Designing a minibinder for a DUF5678 domain-containing protein

This site on a DUF5678 domain-containing protein poses a mixed chemical problem. A strand offers backbone hydrogen bonds amid aromatic and aliphatic side chains, while the neighbouring helices carry both acids and bases. A binder has to cover the nonpolar surface without leaving polar groups buried and unpaired.

Target sequence: MDAVPAVNKERLVAQGEALYQQRLKSQLDPTYHGQIVAIEVESGDYFIGKSVTEAARKAREKYPEKVFYFVKIGFPAVHVRR

Starting binder, 65 residues: QSFRYVFQIIKNGGDDDDDDDKIIKIMIEIIEEIFKINPKLKYANLKYKVKGKTYEVRAYRVDLQ

Modelled complex:
Amino acid sequence: MDAVPAVNKERLVAQGEALYQQRLKSQLDPTYHGQIVAIEVESGDYFIGKSVTEAARKAREKYPEKVFYFVKIGFPAVHVRR
Amino acid sequence: QSFRYVFQIIKNGGDDDDDDDKIIKIMIEIIEEIFKINPKLKYANLKYKVKGKTYEVRAYRVDLQ
């Protein structure tokens, strides 16, 4: 059983957002507006669910040890500033 | 309103079984509620251990330009 892999979250975010904006958004919005897509950034695979948990379940079935980038289809990122 | 998240879901110990999905679902739901109650929070980490298995969900709220 592998240890938890190191994750560069900044790189994962950049790759996942590029995949979403450049490839997935036009395919998935508005058809799946408001649903969740889990993106596996290394393969470019994606998994749609009505919730984070549903999308994560589908993603884990195929990629049980990968990290996923989650997007609510049709919505921008939450911008938190201090 | 809107969001992007990174979820890292980690299980150590034991074989995969049907209960894994149920436990992970509950952990994600708890984390989502934590973010809802604390709208400025950027990171949450929840660990759960049962019957020689350890589950960890790490969640990062993502800010974009």

The binder begins with its first strand paired to target Phe68 and Phe70, and its helix against target Val52, Thr53, Arg57 and Arg60. Each trial mutates the running best, initially this starting binder. All structures and binding outcomes here come from computation, not experiment.

Trial 1. Binder Phe7, in the first strand, touches target Val52 and Phe70 and pairs its backbone with target Phe68. Is any binding benefit expected from Phe7Met? Prediction: Yes, a large one, and the variant becomes the running best. Met7 keeps the same partners. Elsewhere, binder Gln8 gains a hydrogen bond to the backbone of target Glu65 and binder Leu64 reaches target Val13, while contacts with target Val78 and Val80 are lost. Flexible methionine may fit this nonpolar spot better than a rigid ring.

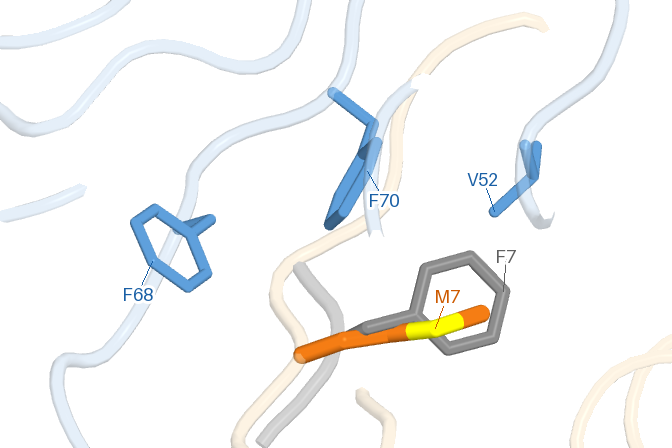
Phe7Met with target Val52, Phe68 and Phe70, showing the old side chain in gray, the new in orange and target residues in blue. Throughout, dashed lines are the polar contacts of just the one model drawn; some don't hold up in repeat predictions, and the text doesn't count them.

Trial 2. Binder Arg4, in the first strand, forms a salt bridge with target Glu17, hydrogen-bonds to the backbone of target Phe75, and lies against target Tyr69, Val71 and Ala77. Is Arg4Val tolerated without loss of modelled affinity? Prediction: No, much of it is lost. No reliable bound arrangement emerges, probably because valine has neither the reach nor the charged, hydrogen-bonding tip of arginine.

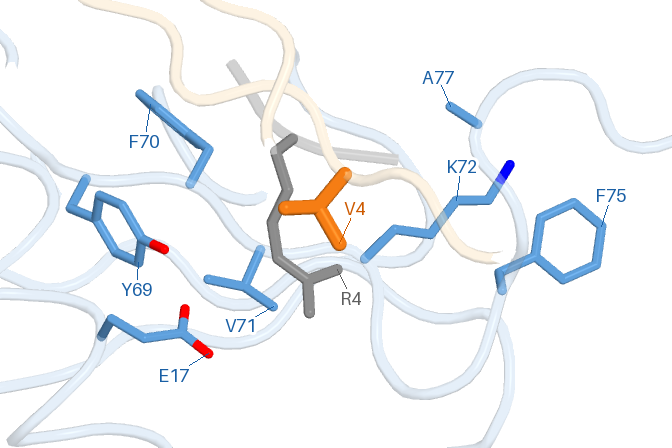
Arg4Val with target residues including Glu17, Tyr69, Val71, Phe75 and Ala77.

Trial 3. On the binder's helix, Ile24 meets target Arg60, and Glu32 meets target Val52. Does the Ile24Phe/Glu32Ser variant retain less predicted affinity than the running best? Prediction: Yes, it retains less. Phe24 still meets target Arg60, but Ser32 has no lasting partner. Binder Ile9 gains target Ala56 while binder Ile28 loses target Thr53. Either the bulkier ring or the shorter serine could unsettle the helix's fit.

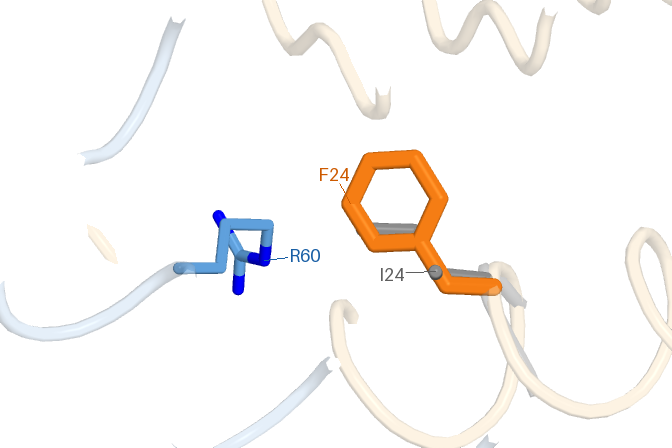
Ile24Phe with target Arg60.

Trial 4. Binder Glu29, in the helix, only grazes target Thr53. Is there any computed binding benefit from Glu29Gln? Prediction: No benefit, no harm, and the mutation is not kept. Gln29 is just as peripheral, which suggests that the charge matters little here. New contacts from binder Gln1 and Phe3 to target Val80, and from binder Arg61 to target His79, bring no evident advantage.

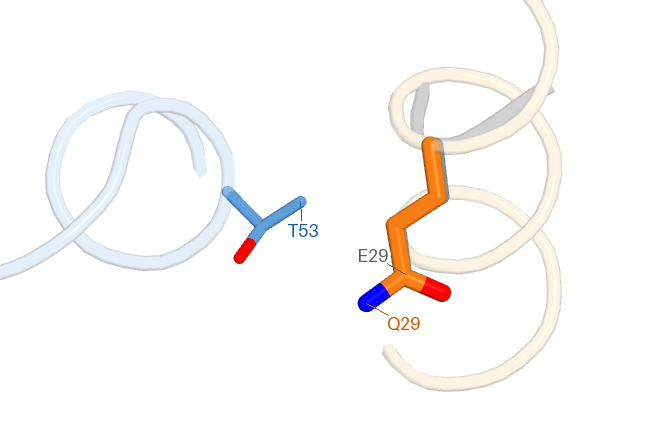
Glu29Gln with target Thr53.

Trial 5. Binder Glu29 skims target Thr53, while binder Leu64, in the terminal loop, rests on target Val13, Glu17 and Ala77, sharing a backbone hydrogen bond with the last. Is Glu29Ala/Leu64Trp tolerated without loss of predicted affinity? Prediction: No, affinity is lost. Ala29 makes no persistent contact, and Trp64 merely brushes target Val78. Tryptophan may be too large for leucine's place, although its effect is not separated from alanine's.

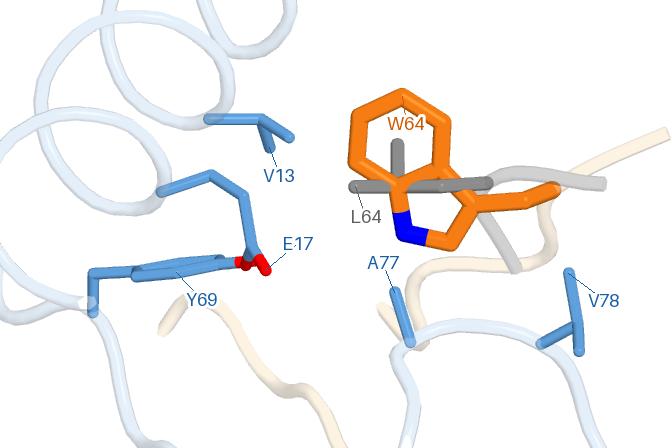
Leu64Trp with target Val13, Glu17, Tyr69, Ala77 and Val78.

Trial 6. Binder Met7 lies against target Val52 and Phe70, and binder Asp63, in the terminal loop, just reaches target Ala77. Does Met7Ile/Asp63Tyr retain less modelled affinity than the running best? Prediction: Yes, far less. Ile7 keeps target Phe70 and the backbone pairing but loses target Val52, while Tyr63 finds target Val80. The contacts gained in trial 1 disappear. Isoleucine's shorter, branched shape is a plausible cause, though tyrosine may contribute.

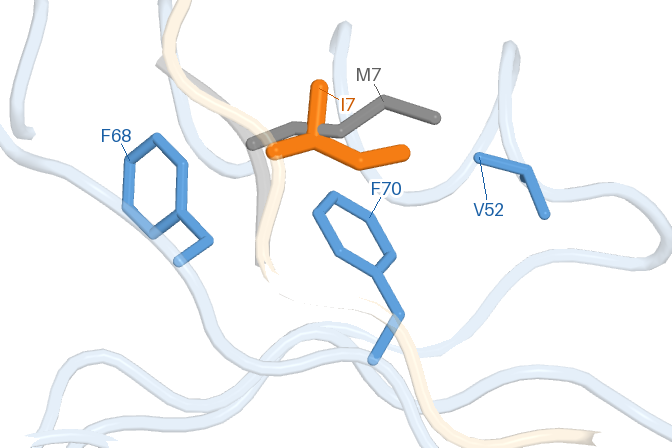
Met7Ile with target Val52, Phe68 and Phe70.

Trial 7. Binder Phe3, in the opening loop, pairs its backbone with target Lys72 and nestles against target Lys72, Phe75 and Pro76. Binder Ile28, in the helix, covers target Val52 and Thr53. Is any binding benefit expected from Phe3Tyr/Ile28Met? Prediction: None, the pair is a major liability. Both residues keep their partners, and Met28 adds target Ala56. Binder Ile10 gains target Val4, but binder Gln8 loses its bond to target Glu65 and binder Glu32 leaves target Val52. These modest shifts do not readily explain so large a drop.

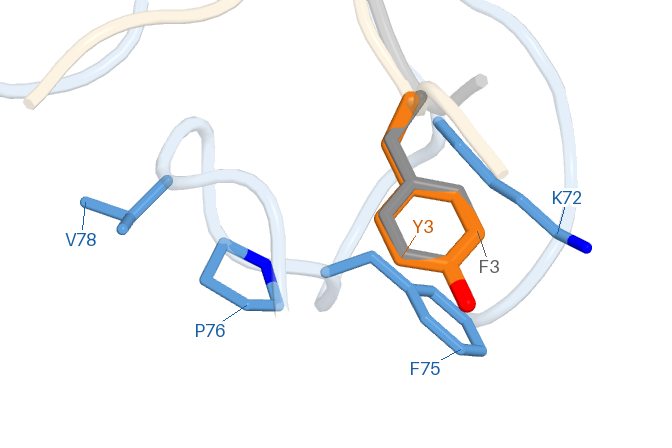
Phe3Tyr with target Lys72, Phe75, Pro76 and Val78.

Trial 8. Binder Phe3 sits against target Lys72, Phe75 and Pro76, and binder Glu32 against target Val52. Is Phe3Leu/Glu32Trp tolerated without loss of computed affinity? Prediction: No, it falls steeply. Leu3 keeps the backbone bond but trades target Pro76 for Val78. Trp32 finds no stable contact, and binder Ile28 also parts from target Val52. Poorer packing at either site could be responsible.

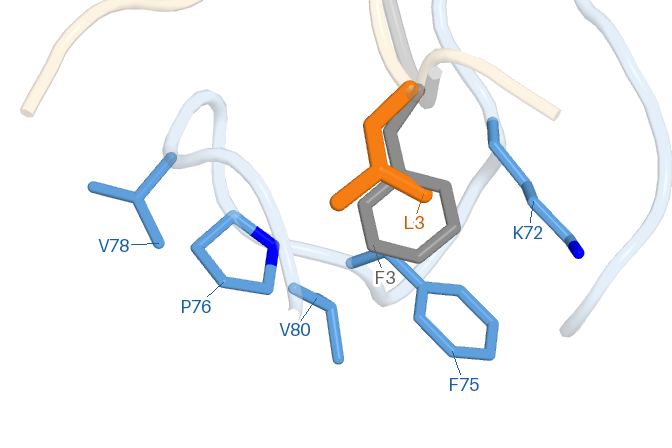
Phe3Leu with target Lys72, Phe75, Pro76, Val78 and Val80.

Trial 9. Binder Phe3 shares a backbone bond with target Lys72. Binder Gln8, in the first strand, touches target Val67 and bonds to the backbone of target Glu65. Does Phe3Pro/Gln8Arg retain less predicted affinity than the running best? Prediction: Yes, much less. The binder shifts, neither new residue holds a contact, and interactions with target Leu12, Thr53 and Arg60 are lost. Proline restricts the backbone and lacks an amide hydrogen, so it may disrupt the pairing that leads into the strand.

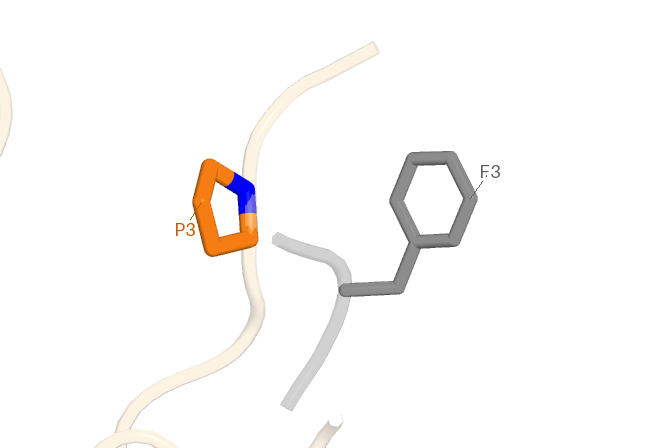
Phe3Pro, with the old binder laid onto the new pose and no target residue near enough to draw.

Trial 10. Neither binder Asp16, in a loop, nor binder Asn45, in the second strand, touches the target consistently. Is there any modelled binding benefit from Asp16Lys/Asn45Arg? Prediction: Yes, a benefit, and both mutations join Phe7Met in the running best. Lys16 grazes target Glu61, and Arg45 still has no regular partner. The contacts with target His79 and Val80 seen in trial 4 appear again, and binder Gln8 loses its bond to target Glu65. Since those additions brought no gain earlier, a likelier reason may be reduced negative charge around the binder's aspartate-rich loop. Neither mutation can be credited alone.

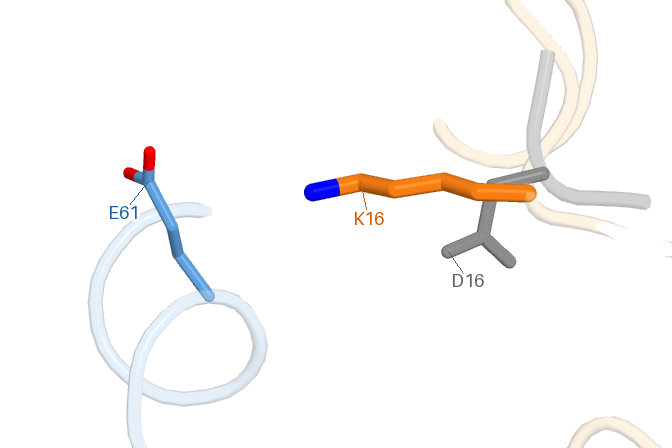
Asp16Lys with target Glu61.

Trial 11. Binder Phe3 now touches target Lys72, Phe75, Pro76 and Val80, and binder Glu32 still meets target Val52. Is Phe3Trp/Glu32Asp tolerated without loss of expected affinity? Prediction: No, the loss is large. Trp3 gives up target Pro76 and Val80, and Asp32 has no lasting contact. Binder Gln1 loses its backbone bond, and packing by binder Tyr5 and Ile28 thins. An oversized ring, a shortened acid that suits helices less well, or both may be the cause.

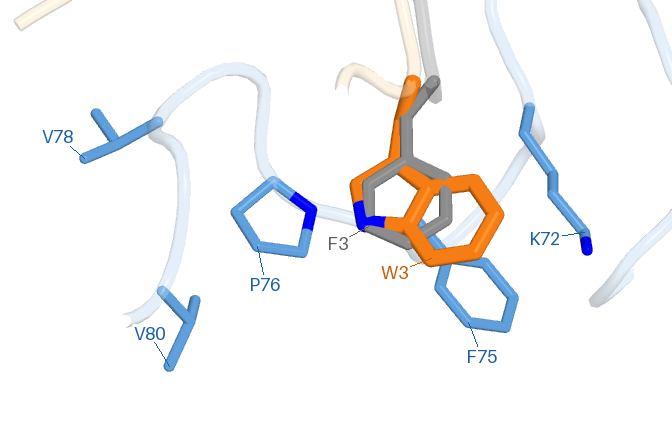
Phe3Trp with target Lys72, Phe75, Pro76, Val78 and Val80.

Trial 12. Binder Gln8 leans on target Val67, and binder Arg58, in the third strand, on target Val4. Does Gln8Arg/Arg58Asp retain less computed affinity than the running best? Prediction: No, it retains about the same, and the running best stands. Arg8 keeps target Val67, while Asp58 loses its contact. Both positions seem permissive, which points toward proline as the main problem in trial 9.

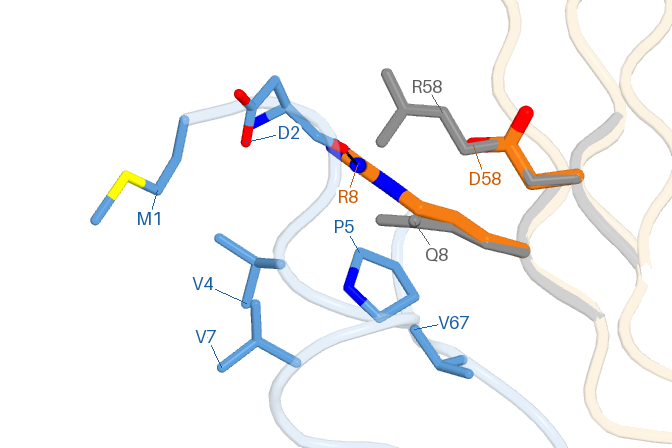
Gln8Arg/Arg58Asp with target residues including Asp2, Val4, Pro5 and Val67.

Trial 13. Binder Val62, in the terminal loop, rests against target Val13. Is any binding benefit expected from Val62Met? Prediction: None, it is a liability. Met62 still touches target Val13, but binder Gln1 and Phe3 leave target Val80, and binder Arg61 leaves target His79. The longer side chain may disturb how the binder's two ends sit against that target loop.

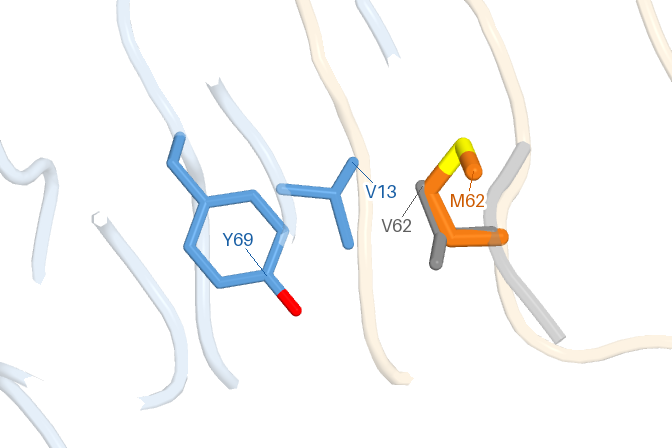
Val62Met with target Val13 and Tyr69.

Trial 14. Binder Glu32 contacts target Val52, and binder Asp63 now contacts target Val78. Is Glu32Leu/Asp63Glu tolerated without loss of modelled affinity? Prediction: Yes, with affinity essentially unchanged, and the pair is not carried forward. Leu32 keeps target Val52, while Glu63 only skims target Ala77. Binder Ile28 loses target Val52, and binder Gln1 and Phe3 lose target Val80, at no apparent net cost. Leucine's nonpolar chain may stand in for the hydrocarbon part of glutamate.

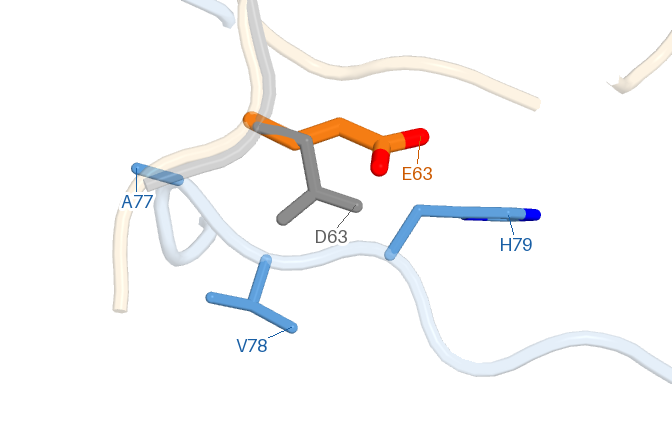
Asp63Glu with target Ala77, Val78 and His79.

Trial 15. Binder Met7 lies against target Val52 and Phe70, its backbone paired with target Phe68. Does the Met7Gln variant retain less predicted affinity than the running best? Prediction: Yes, far less. The binder can no longer be placed on the target with confidence. Glutamine is about as long as methionine, so the likely penalty is burying a polar amide among nonpolar neighbours.

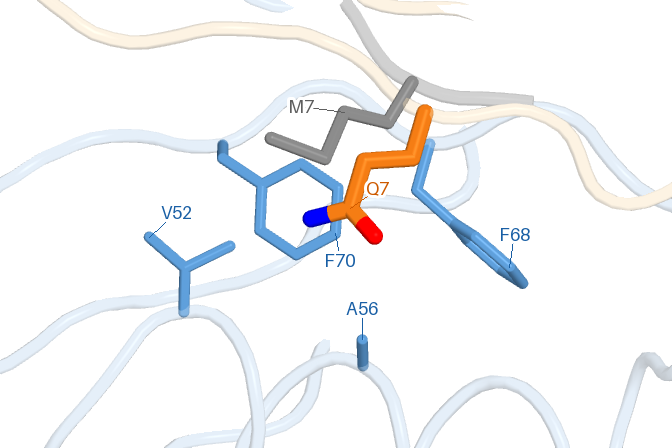
Met7Gln, with the variant laid onto the earlier design's pose beside target Val52, Ala56, Phe68 and Phe70.

Trial 16. Binder Phe3 bonds to the backbone of target Lys72 and touches target Lys72, Phe75, Pro76 and Val80. Is there any computed binding benefit from Phe3Val? Prediction: None, it weakens binding. Val3 only brushes target Phe70 and Lys72, and binder Gln1, Arg61 and Asp63 lose their contacts with the target's terminal loop. This lone mutation shows that position 3 matters in the model, probably because valine is too small to cover the ring's patch.

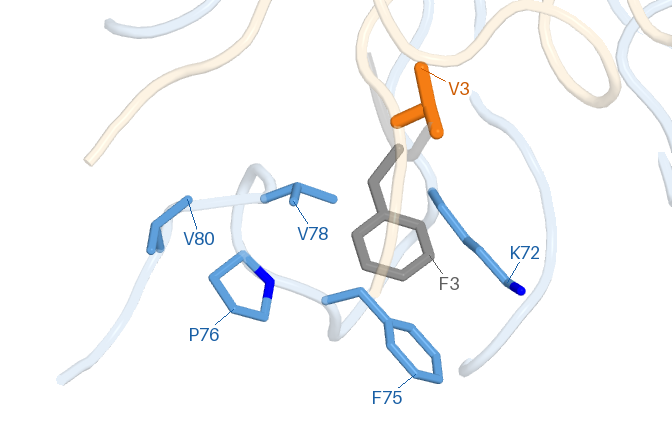
Phe3Val with target Lys72, Phe75, Pro76, Val78 and Val80.

Trial 17. Gln65, the binder's last residue, lies on target Val78. Is Gln65Trp tolerated without loss of expected affinity? Prediction: No, affinity drops. Trp65 makes only glancing contact with target Val78 and Arg81, and contacts elsewhere with target Pro76, His79 and Val80 are lost. The large ring seems to find no pocket and may displace its neighbours.

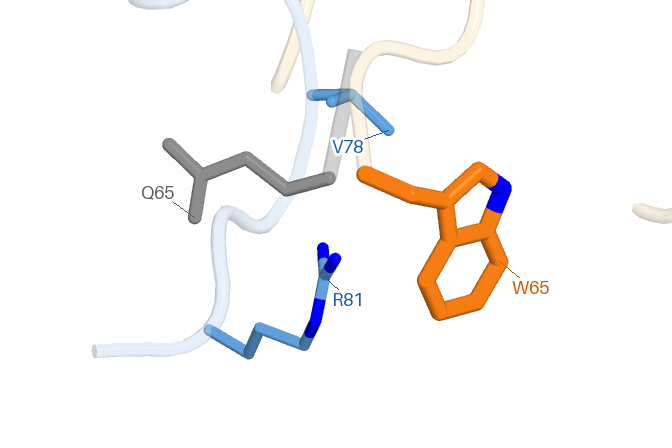
Gln65Trp with target Val78 and Arg81.

Trial 18. Gln1, the binder's first residue, shares a backbone hydrogen bond with target Val80. Does Gln1Trp retain less modelled affinity than the running best? Prediction: Yes, it retains less. Trp1 keeps that bond but adds no packing. Binder Tyr5, Arg61 and Asp63 stop packing against target Phe70, His79 and Val78 respectively, suggesting that the bulk is accommodated at their expense.

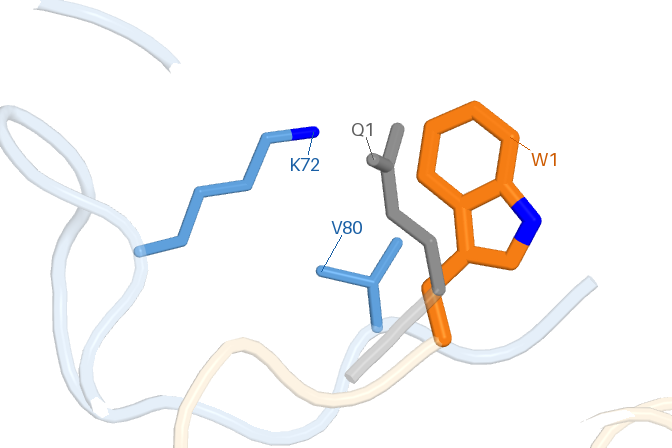
Gln1Trp with target Lys72 and Val80.

Trial 19. Binder Arg58, in the third strand, touches target Val4. Is any binding benefit expected from Arg58Lys? Prediction: Neither benefit nor harm, so arginine stays. Lys58 forms a salt bridge with target Asp2, and binder Gln8 regains its bond to target Glu65, while binder Phe3 loses target Val80. A salt bridge so near the target's chain end is probably exposed to water and worth little.

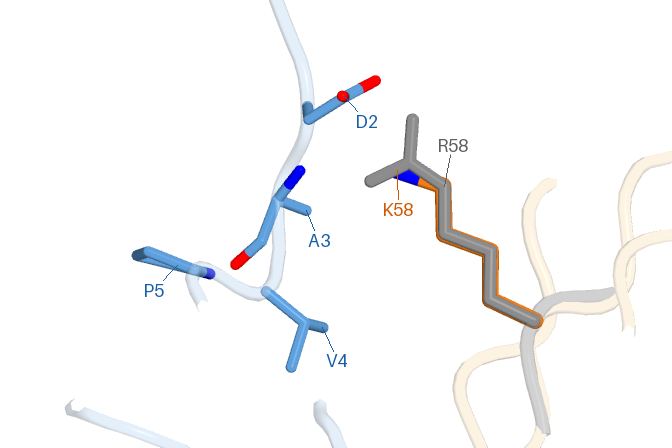
Arg58Lys with target Asp2, Ala3, Val4 and Pro5.

The overall best is the design from trial 10, Phe7Met/Asp16Lys/Asn45Arg, which is predicted to bind far better than the starting binder.

Final sequence: QSFRYVMQIIKNGGDKDDDDDKIIKIMIEIIEEIFKINPKLKYARLKYKVKGKTYEVRAYRVDLQ

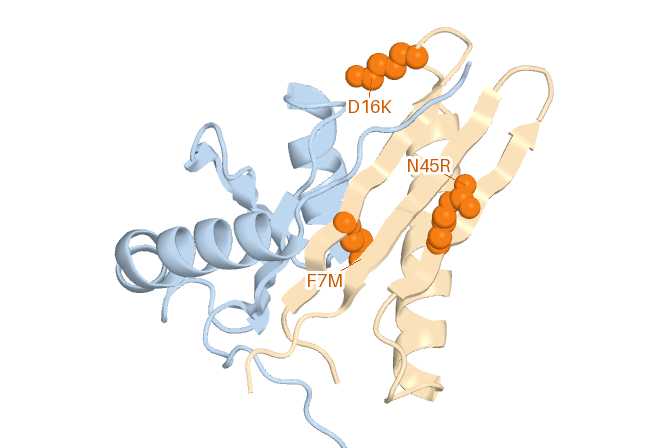
The final complex, with the target in pale blue, the binder in pale orange and the side chains that differ from the start as orange spheres.

The predictions favor a binder whose residues 3, 5 and 7 pair their backbones with target Lys72, Phe70 and Phe68. Along that stretch they favor a flexible nonpolar methionine at binder position 7, against target Val52 and Phe70, and arginine at position 4, reaching target Glu17. Phenylalanine is preferred at position 3, where every replacement fares worse, although only valine is tested alone.

Around this core, the favored binder keeps Ile28 and a side chain at position 32 that reaches target Val52, whether glutamate or leucine. It also keeps the aliphatic Val62 and Leu64 against target Val13, and carries the basic pair Lys16 and Arg45 outside the main interface. Binder positions 8, 29 and 58 allow some variation. The predictions argue against a polar side chain at 7, a short one at 3 or 4, and added bulk at 1, 62, 65 and probably 64.